The target is protein-L-isoaspartate O-methyltransferase from Hyphomicrobiales.

Target sequence: MTDNETLRQRMVDNQIRTRDVTDRELIQAFLNVPRERFVSGVQQPFAYSDLDLPLESPGRVLLSPALLGRIIQAMEITPKEVVLDLGCGRGYASALMARLAEAVVSVEPDEELRHAAEANMVSLKIDNVAIVEGSLTEGYPSEGPYDAILIAGGIEVIPPAIFEQLSEYGRLAAIEMNGEAGRVMLYSRVGTHVSGRPVLDATAPIIPGFERKREFVF

Starting binder: DDDDDDDDDIRRYRGLIKALGPSHRRMIDVAIADGDDDDDIRSYLRRVEGTVRRLSSRISQRLRRR

This is the structural model for those sequences.
């Protein structure tokens, strides 16, 4: 008997489908990617709870299944598209998006998280994810542009260099924080113009480097 | 230097191949260090080689269109 497979099915039935995640390929991704492999040993009892789980890097979390599902669905990833996963952690979102996209480039500066993500790709035989070291605020311009960019965490300011890495009609999703309030924002590029729309209310810890500077002069 | 959709696609696929190679080498090194089974590692290498071939084929298709 596989308790984790039962818990995964329940996660999909009770958290994913009930929170307006309807994309069939994304639902299949949630069913086929074992979330427990991307969760630390001490967090194992909570792997399938609808909770953000702390990563061993300050300000970093693995987003709850329902929230992550809504964010990924909003980007409308298609099989010929290339995704940038900024701050992939142990690689859960990358593994999900690898089932939706042509390829995923996943940036993770933390060596321990990057090692775990690499081990997960091998063990799950995921062959279209490139995990790279880099600064989250710089994106990964050498392999850009990207059709979708995920920042799976809180931000106050997104550096313009990251928006410049969006392809034509590319989308970027992040949780925009304003004080204690937050919203998932979906940004879209048309020509040189980037515009954003809110998708849903949500909060997350602000990822280091994406804080608004405390300066009183612009 | 590239002016149309095919040139952009070729650049993207070349970039992906460049990123996938070193990343997958590190993944193999991790798997060896973690003590993964040789057959599992070989199976994974075959899948990666398949992905690189697919991307390379898409480049060749774009180039043949002129």
């Amino acid at each position: 008997m596989t308790d984790n497979e039962t818990l995964r099915q329940r996660m999909v039935d009770n958290q994913i489908r009930t929170r307006d995640v309807t994309d069939r390929e994304l639902i299949q991704a949630f069913l086929n990617v074992p979330r427990e492999r991307f969760v630390s040993g001490v967090q194992q009892p909570f792997a399938y709870s609808d909770l953000d789980l702390p990563l061993e890097s300050p300000g970093r979390v693995l987003l709850s299944p329902a929230l992550l599902g809504r964010i990924i669905q909003a980007m409308e990833i298609t099989p010929k598209e290339v995704v940038l996963d900024l701050g992939c952690g142990r690689g859960y979102a990358s593994a999900l998006m690898a089932r939706l996209a042509e390829a995923v480039v996943s940036v993770e500066p933390d060596e321990e998280l990057r090692h775990a993500a690499e081990a997960n790709m091998v063990s799950l035989k995921i062959d279209n994810v490139a995990i790279v070291e880099g600064s989250l605020t710089e994106g990964y311009p050498s392999e850009g542009p990207y059709d979708a960019i995920l920042i799976a965490g809180g931000i106050e300011v997104i550096p313009p260099a990251i928006f410049e890495q969006l392809s034509e009609y590319g989308r970027l999703a992040a949780i925009e924080m304003n004080g204690e309030a937050g919203r998932v924002m979906l940004y879209s590029r048309v020509g040189t113009h980037v515009s954003g729309r809110p998708v849903l209310d949500a909060t997350a810890p602000i990822i280091p480097g994406f804080e608004r500077k405390r300066e009183f002069v612009f | 230097d590239d002016d149309d959709d095919d040139d952009d696609d070729i650049r993207r696929y070349r970039g992906l191949i460049k990123a996938l190679g070193p990343s997958h080498r590190r993944m193999i090194d991790v798997a060896i260090a973690d003590g993964d089974d040789d057959d599992d590692i070989r199976s994974y290498l075959r899948r990666v080689e398949g992905t690189v071939r697919r991307l390379s084929s898409r480049i060749s298709q774009r180039l043949r269109r002129r």

All structures and binding effects described here are computed estimates, and none has been checked by experiment.

## Variant 1: R26S

R26, in the binder's first helix, forms a salt bridge with target E118 and a hydrogen bond to the backbone of target I131. With serine here, the design is expected to be a much weaker binder, and it has no reliable modeled pose. The starting design may depend on arginine's reach and charge, so it remains the current lead.

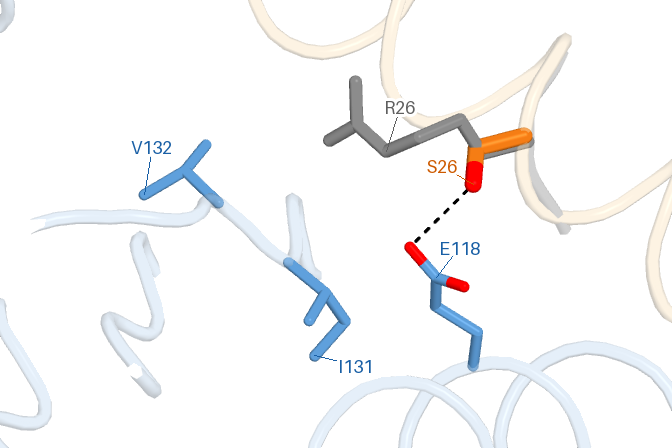
R26S near target E118, I131 and V132, with the old side chain gray, the new one orange and target residues blue. Throughout, dashed lines are the polar contacts of just the one model drawn; the text counts only contacts that most of the models share.

## Variant 2: A19R, M27R, R58Y

In helix 1, A19 rests against target E143, and M27 lies across target E118, M121, V122 and I131. In helix 2, R58 pairs with target E102. The variant comes out far behind in the prediction, with no dependable pose. Putting a charge into M27's largely nonpolar site could be costly, but the other mutations may contribute.

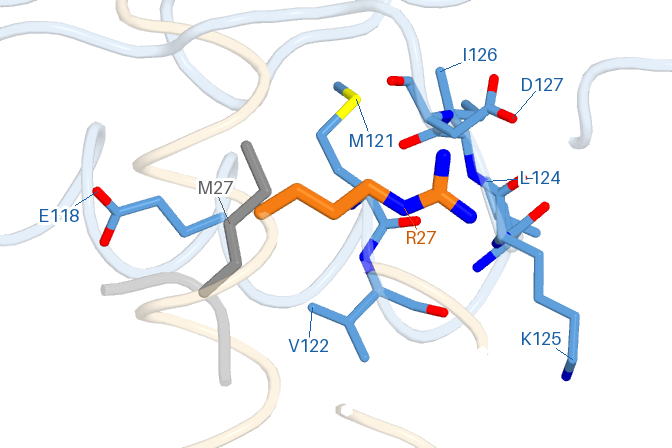
M27R overlaid on the lead's pose, near target E118, M121 and V122.

## Variant 3: H24E, M27L, L55G

H24 in helix 1 grazes target D127 and V129, M27 covers the patch around target M121, and L55 in helix 2 contacts target E102. A much weaker binder is expected, and its placement is uncertain. Glutamate might repel D127, leucine might fit poorly, or glycine might loosen the helix.

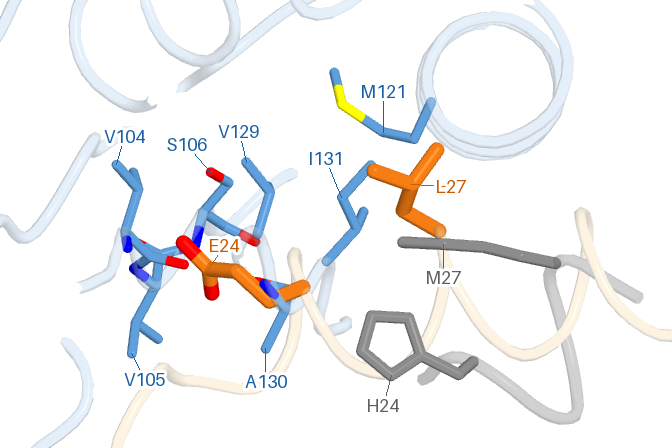
M27L and H24E overlaid on the lead's pose, near target M121, V129 and I131.

## Variant 4: R12L

R12 in helix 1 makes a salt bridge with target D147. Leucine puts the design far behind in the prediction and leaves no trustworthy pose. A purely nonpolar side chain probably suits this charged edge of the site poorly.

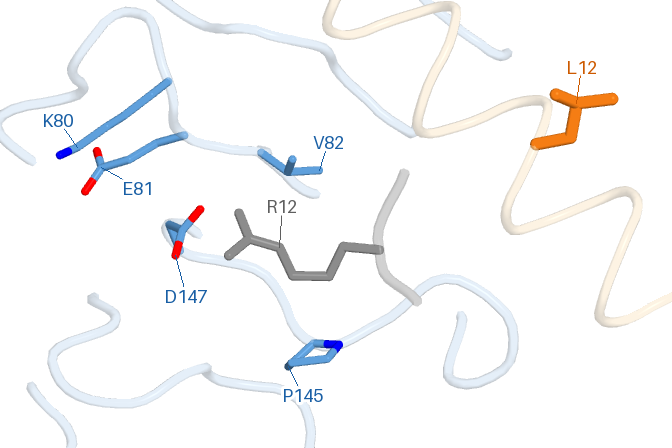
R12L overlaid on the lead's pose, near target K80, V82 and D147.

## Variant 5: V30W

V30 in helix 1 sits against H115, E118 and A119 on a target helix. The tryptophan variant is expected to be a weaker binder. Its pose is unresolved, but the large ring may be hard to accommodate where two helices meet closely.

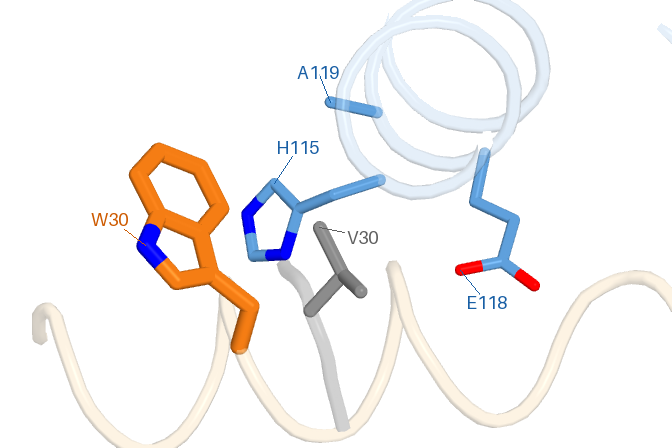
V30W overlaid on the lead's pose, near target H115, E118 and A119.

## Variant 6: D40G

D40 in helix 2 forms a salt bridge with target K125. The prediction comes out about level, and the lead is unchanged. Glycine only brushes K125, so the bridge seems to add little, as is common for charge pairs exposed to water.

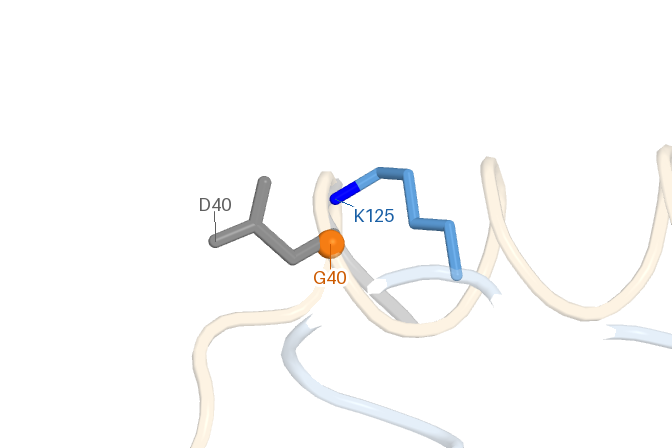
D40G beside target K125.

## Variant 7: I28V

I28 in helix 1 has only a glancing contact with target V122. Trimming it to valine comes out behind in the prediction, without a reliable pose. So marginal a contact does not explain the loss, though packing within the binder might.

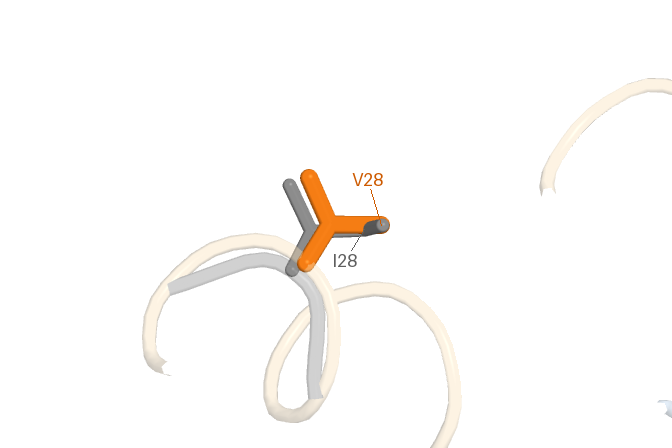
I28V, with no target residue close enough to be drawn.

## Variant 8: L20I, M27V, R54N

L20 in helix 1 lies against target N128 and A130, M27 against the target's M121 patch, and R54 in helix 2 pairs with target E102. This variant is expected to be a far weaker binder, with no clear docking position. Isoleucine and valine branch near the backbone and may fit poorly, while asparagine gives up a charge. Their effects cannot be separated.

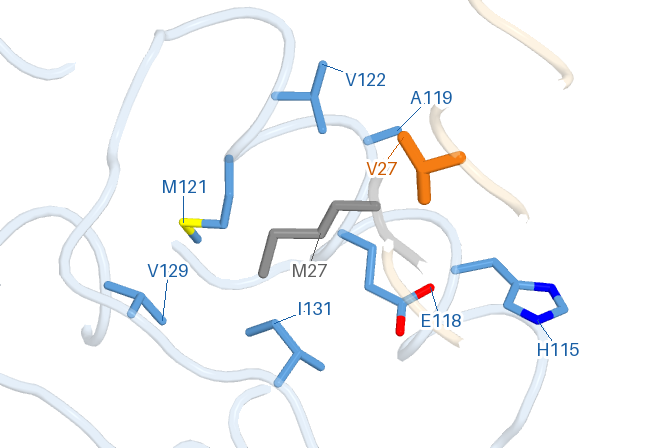
M27V near target E118, M121, V122 and I131.

## Variant 9: A19V

A19 in helix 1 touches target E143 with its small methyl side chain. With valine, the design comes out far ahead in the prediction and becomes the current lead.

V19 keeps the E143 contact and also reaches A130 on a target strand. Elsewhere, binder R12 gains packing against target V82, while the salt bridge from binder D40 to target K125 and the packing of binder L55 on target E102 drop away. Valine probably fills space that alanine leaves empty, seating helix 1 more snugly.

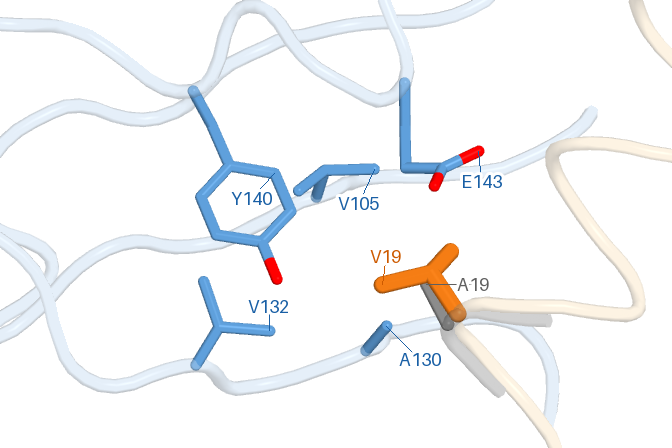
A19V near target A130, V132 and E143.

## Variant 10: M27S, V30T, V48S

In helix 1, M27 and V30 meet the target helix around E118, while V48 in helix 2 touches target D127. The variant falls far behind the new lead in the prediction and has no convincing pose. Each mutation trades a nonpolar side chain for a hydroxyl-bearing one, which plausibly weakens packing.

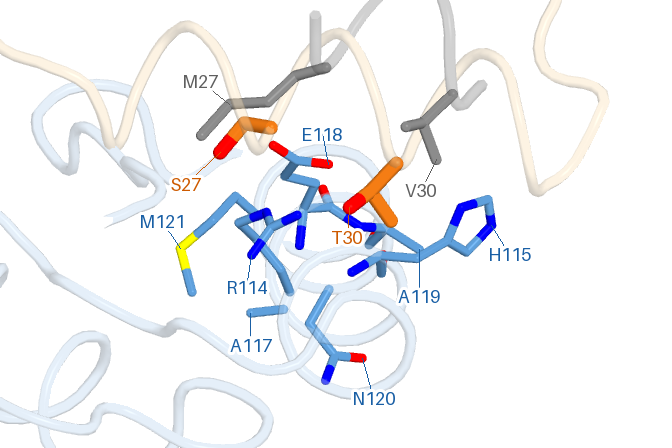
M27S and V30T overlaid on the lead's pose, near target H115, E118 and M121.

## Variant 11: G15A, D36L, Y44F

G15 in helix 1 is barely in reach of target E143, and D36, in the connecting loop, skims target V122. Y44 in helix 2 contacts target M121, V122, K125 and I126, and hydrogen bonds to the I126 backbone. The combination is expected to be a stronger binder and takes over as the current lead, retaining V19.

L36 now packs against target V122 and S123. F44 keeps M121, V122 and K125 but loses I126, while A15 still only grazes E143. Binder D34 gains contact with target H115, and binder D40 and S43 re-engage target K125. Leucine may extend the nonpolar cover over V122, and alanine may steady the helix, but no single mutation can be credited.

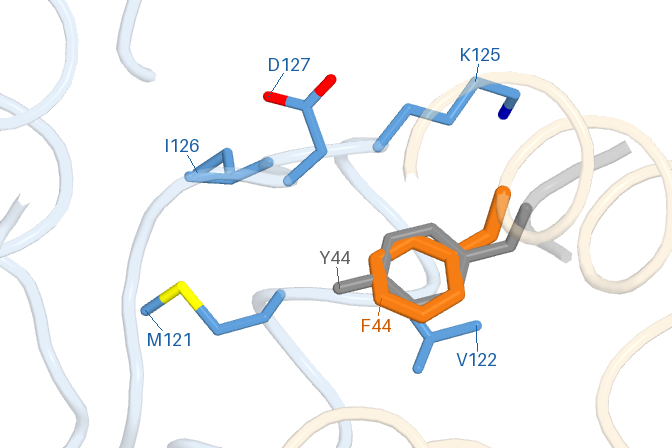
Y44F near target M121, V122, K125 and I126.

## Variant 12: R12K, R26S, S43E

Binder R12 contacts target V82 and pairs with D147, R26 bonds to target E118 and I131, and S43 in helix 2 touches target K125. The prediction is essentially a tie, so the lead stays.

K12 keeps V82 and swaps the salt bridge for a hydrogen bond to the target K80 backbone. S26 hydrogen bonds to E118, and E43 still touches K125. Binder R47 loses its salt bridge to target D127 and its bond to the K125 backbone. R26S, so costly in variant 1, is tolerated here, perhaps because the improved lead or the accompanying mutations compensate.

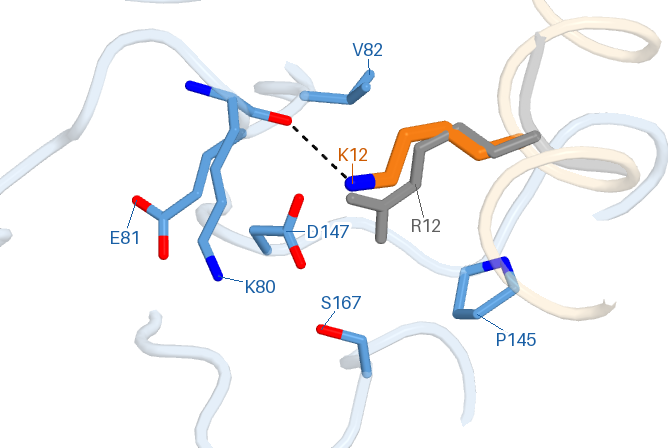
R12K near target K80, V82 and D147.

## Variant 13: G21Q, M27S, L55F

G21 in helix 1 has no consistent target contact, M27 occupies the target's M121 patch, and L55 now only grazes target E102. The result is expected to be a much weaker binder, and no pose is well supported. M27S is the likeliest cause because it alone alters a substantial contact, although the others could disturb the fold.

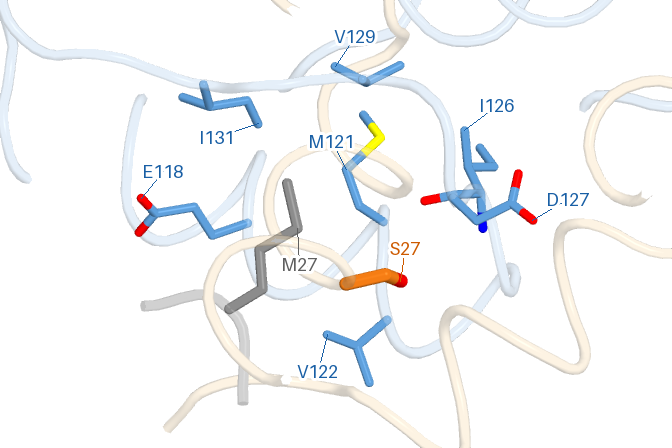
M27S overlaid on the lead's pose, near target M121, V122 and I131.

## Variant 14: H24Y

In the current lead, H24 hydrogen bonds to the backbone of target D127. Tyrosine leaves predicted binding about the same and is not carried forward. Y24 keeps that bond and adds packing on D127, while binder V48 loses its own contact there, so the changes may cancel.

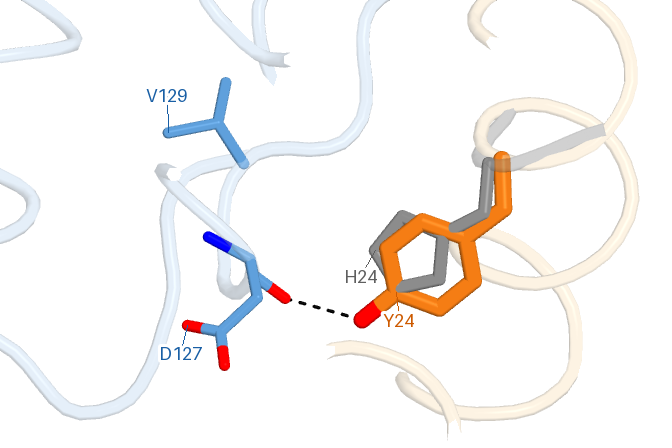
H24Y beside target D127 and V129.

## Variant 15: R12K, R26S, M27S

Along helix 1, R12 contacts target V82 and D147, R26 bonds to target E118 and I131, and M27 packs around target M121. This set comes out far behind in the prediction, with its pose undetermined. Variant 12 tolerates R12K and R26S, which points to M27S, though that variant also carries S43E.

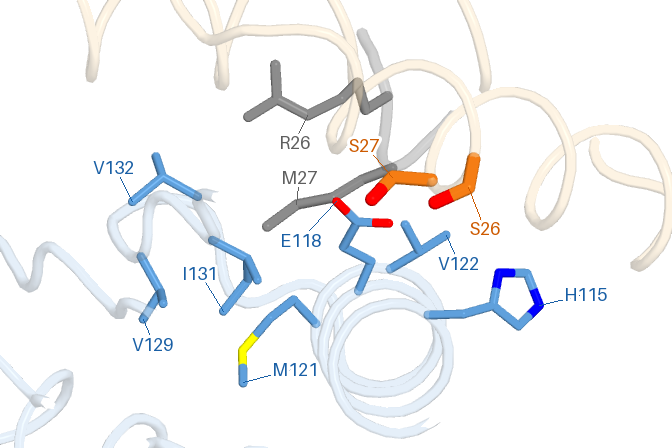
M27S and R26S near target E118, M121 and I131.

## Variant 16: S23Q, D40N, F44Y

S23 in helix 1 sits against target A130 and hydrogen bonds to the target I131 backbone. D40 pairs with target K125, and F44 covers target M121, V122 and K125. A far weaker binder is expected, with no dependable pose. Earlier leads carry Y44, and D40G is neutral in the starting design, so suspicion falls on glutamine being too long for serine's close approach to the strand.

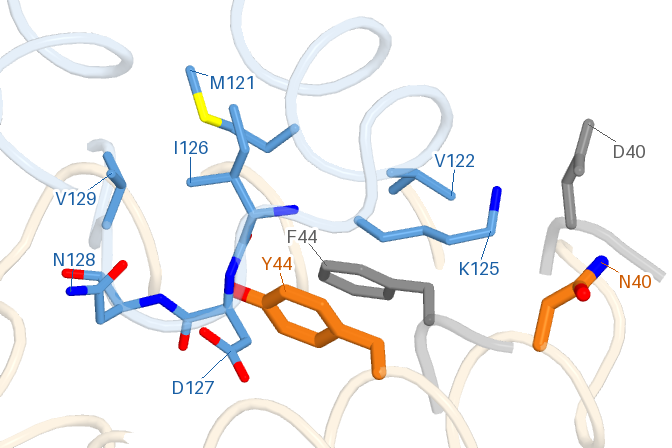
F44Y and D40N overlaid on the lead's pose, near target V122, K125 and I126.

## Variant 17: M27K, F44M, R47W

Binder M27 and F44 both cover target M121 and V122. R47 in helix 2 lies along target K125 and D127, bonding to the backbone of the first and forming a salt bridge with the second. The variant lands far behind in the prediction and cannot be placed reliably. Adding a charge to the nonpolar patch, removing an aromatic ring and replacing arginine could each contribute.

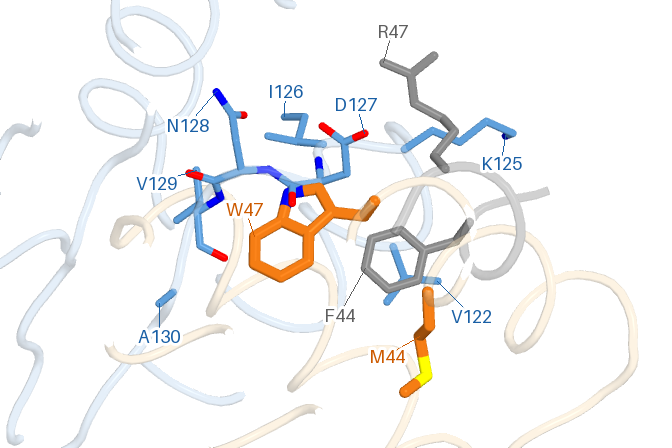
R47W and F44M overlaid on the lead's pose, near target V122, K125 and D127.

## Variant 18: M27S

This variant changes only M27, which spans target E118, M121, V122 and I131. It is expected to be a much weaker binder and yields no reliable pose. Serine is probably too short and polar to cover the patch. This mutation alone could account for the losses in variants 10, 13 and 15, so they say little about their other mutations.

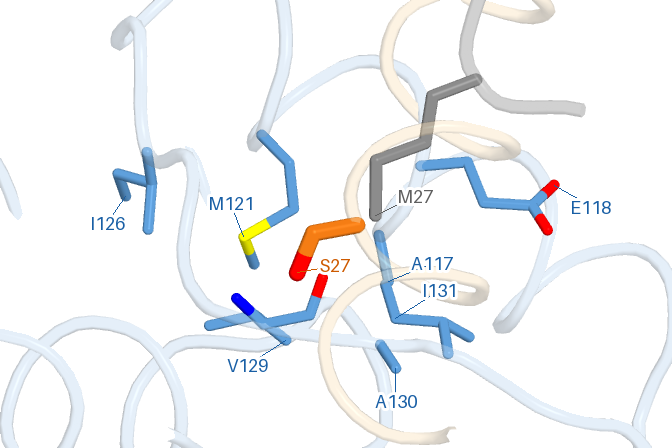
M27S overlaid on the lead's pose, near target E118, M121 and I131.

## The resulting design

The best design is variant 11, which carries G15A, A19V, D36L and Y44F. It comes out far ahead of the start in the prediction, with a confidently modeled interface.

Final binder: DDDDDDDDDIRRYRALIKVLGPSHRRMIDVAIADGLDDDDIRSFLRRVEGTVRRLSSRISQRLRRR

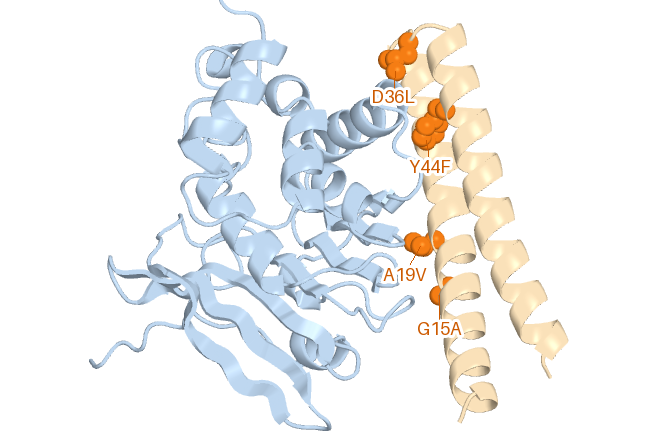
The final complex, with the target pale blue, the binder pale orange and side chains that differ from the start as orange spheres.

## What this target wants

The predictions favor nonpolar coverage of the target's M121, V122 and I131 patch, centered on methionine at binder position 27. Every variant replacing it falls far behind, though only serine is tested alone. Around it, the preferred design has V30, I28, an aromatic ring at 44 and leucine at 36, the last two supported only as part of a combination.

On the target strand around A130, close fit appears to matter. Valine at binder position 19 gives the clearest predicted gain, alongside L20 and a small, hydrogen-bonding S23.

The polar rim looks more adaptable. Binder position 12 favors a long, positive side chain near target V82 and D147, position 24 accepts histidine or tyrosine, and D40's salt bridge appears dispensable. Arginine is the safer choice at 26, where serine's effect depends on the surrounding sequence. Binder R47, R54 and R58 complement target D127 and E102, but their individual value is untested.

The predictions argue against shrinking M27 or I28, placing tryptophan at 30 or leucine at 12, and, less certainly, adding charge at 27 or enlarging S23.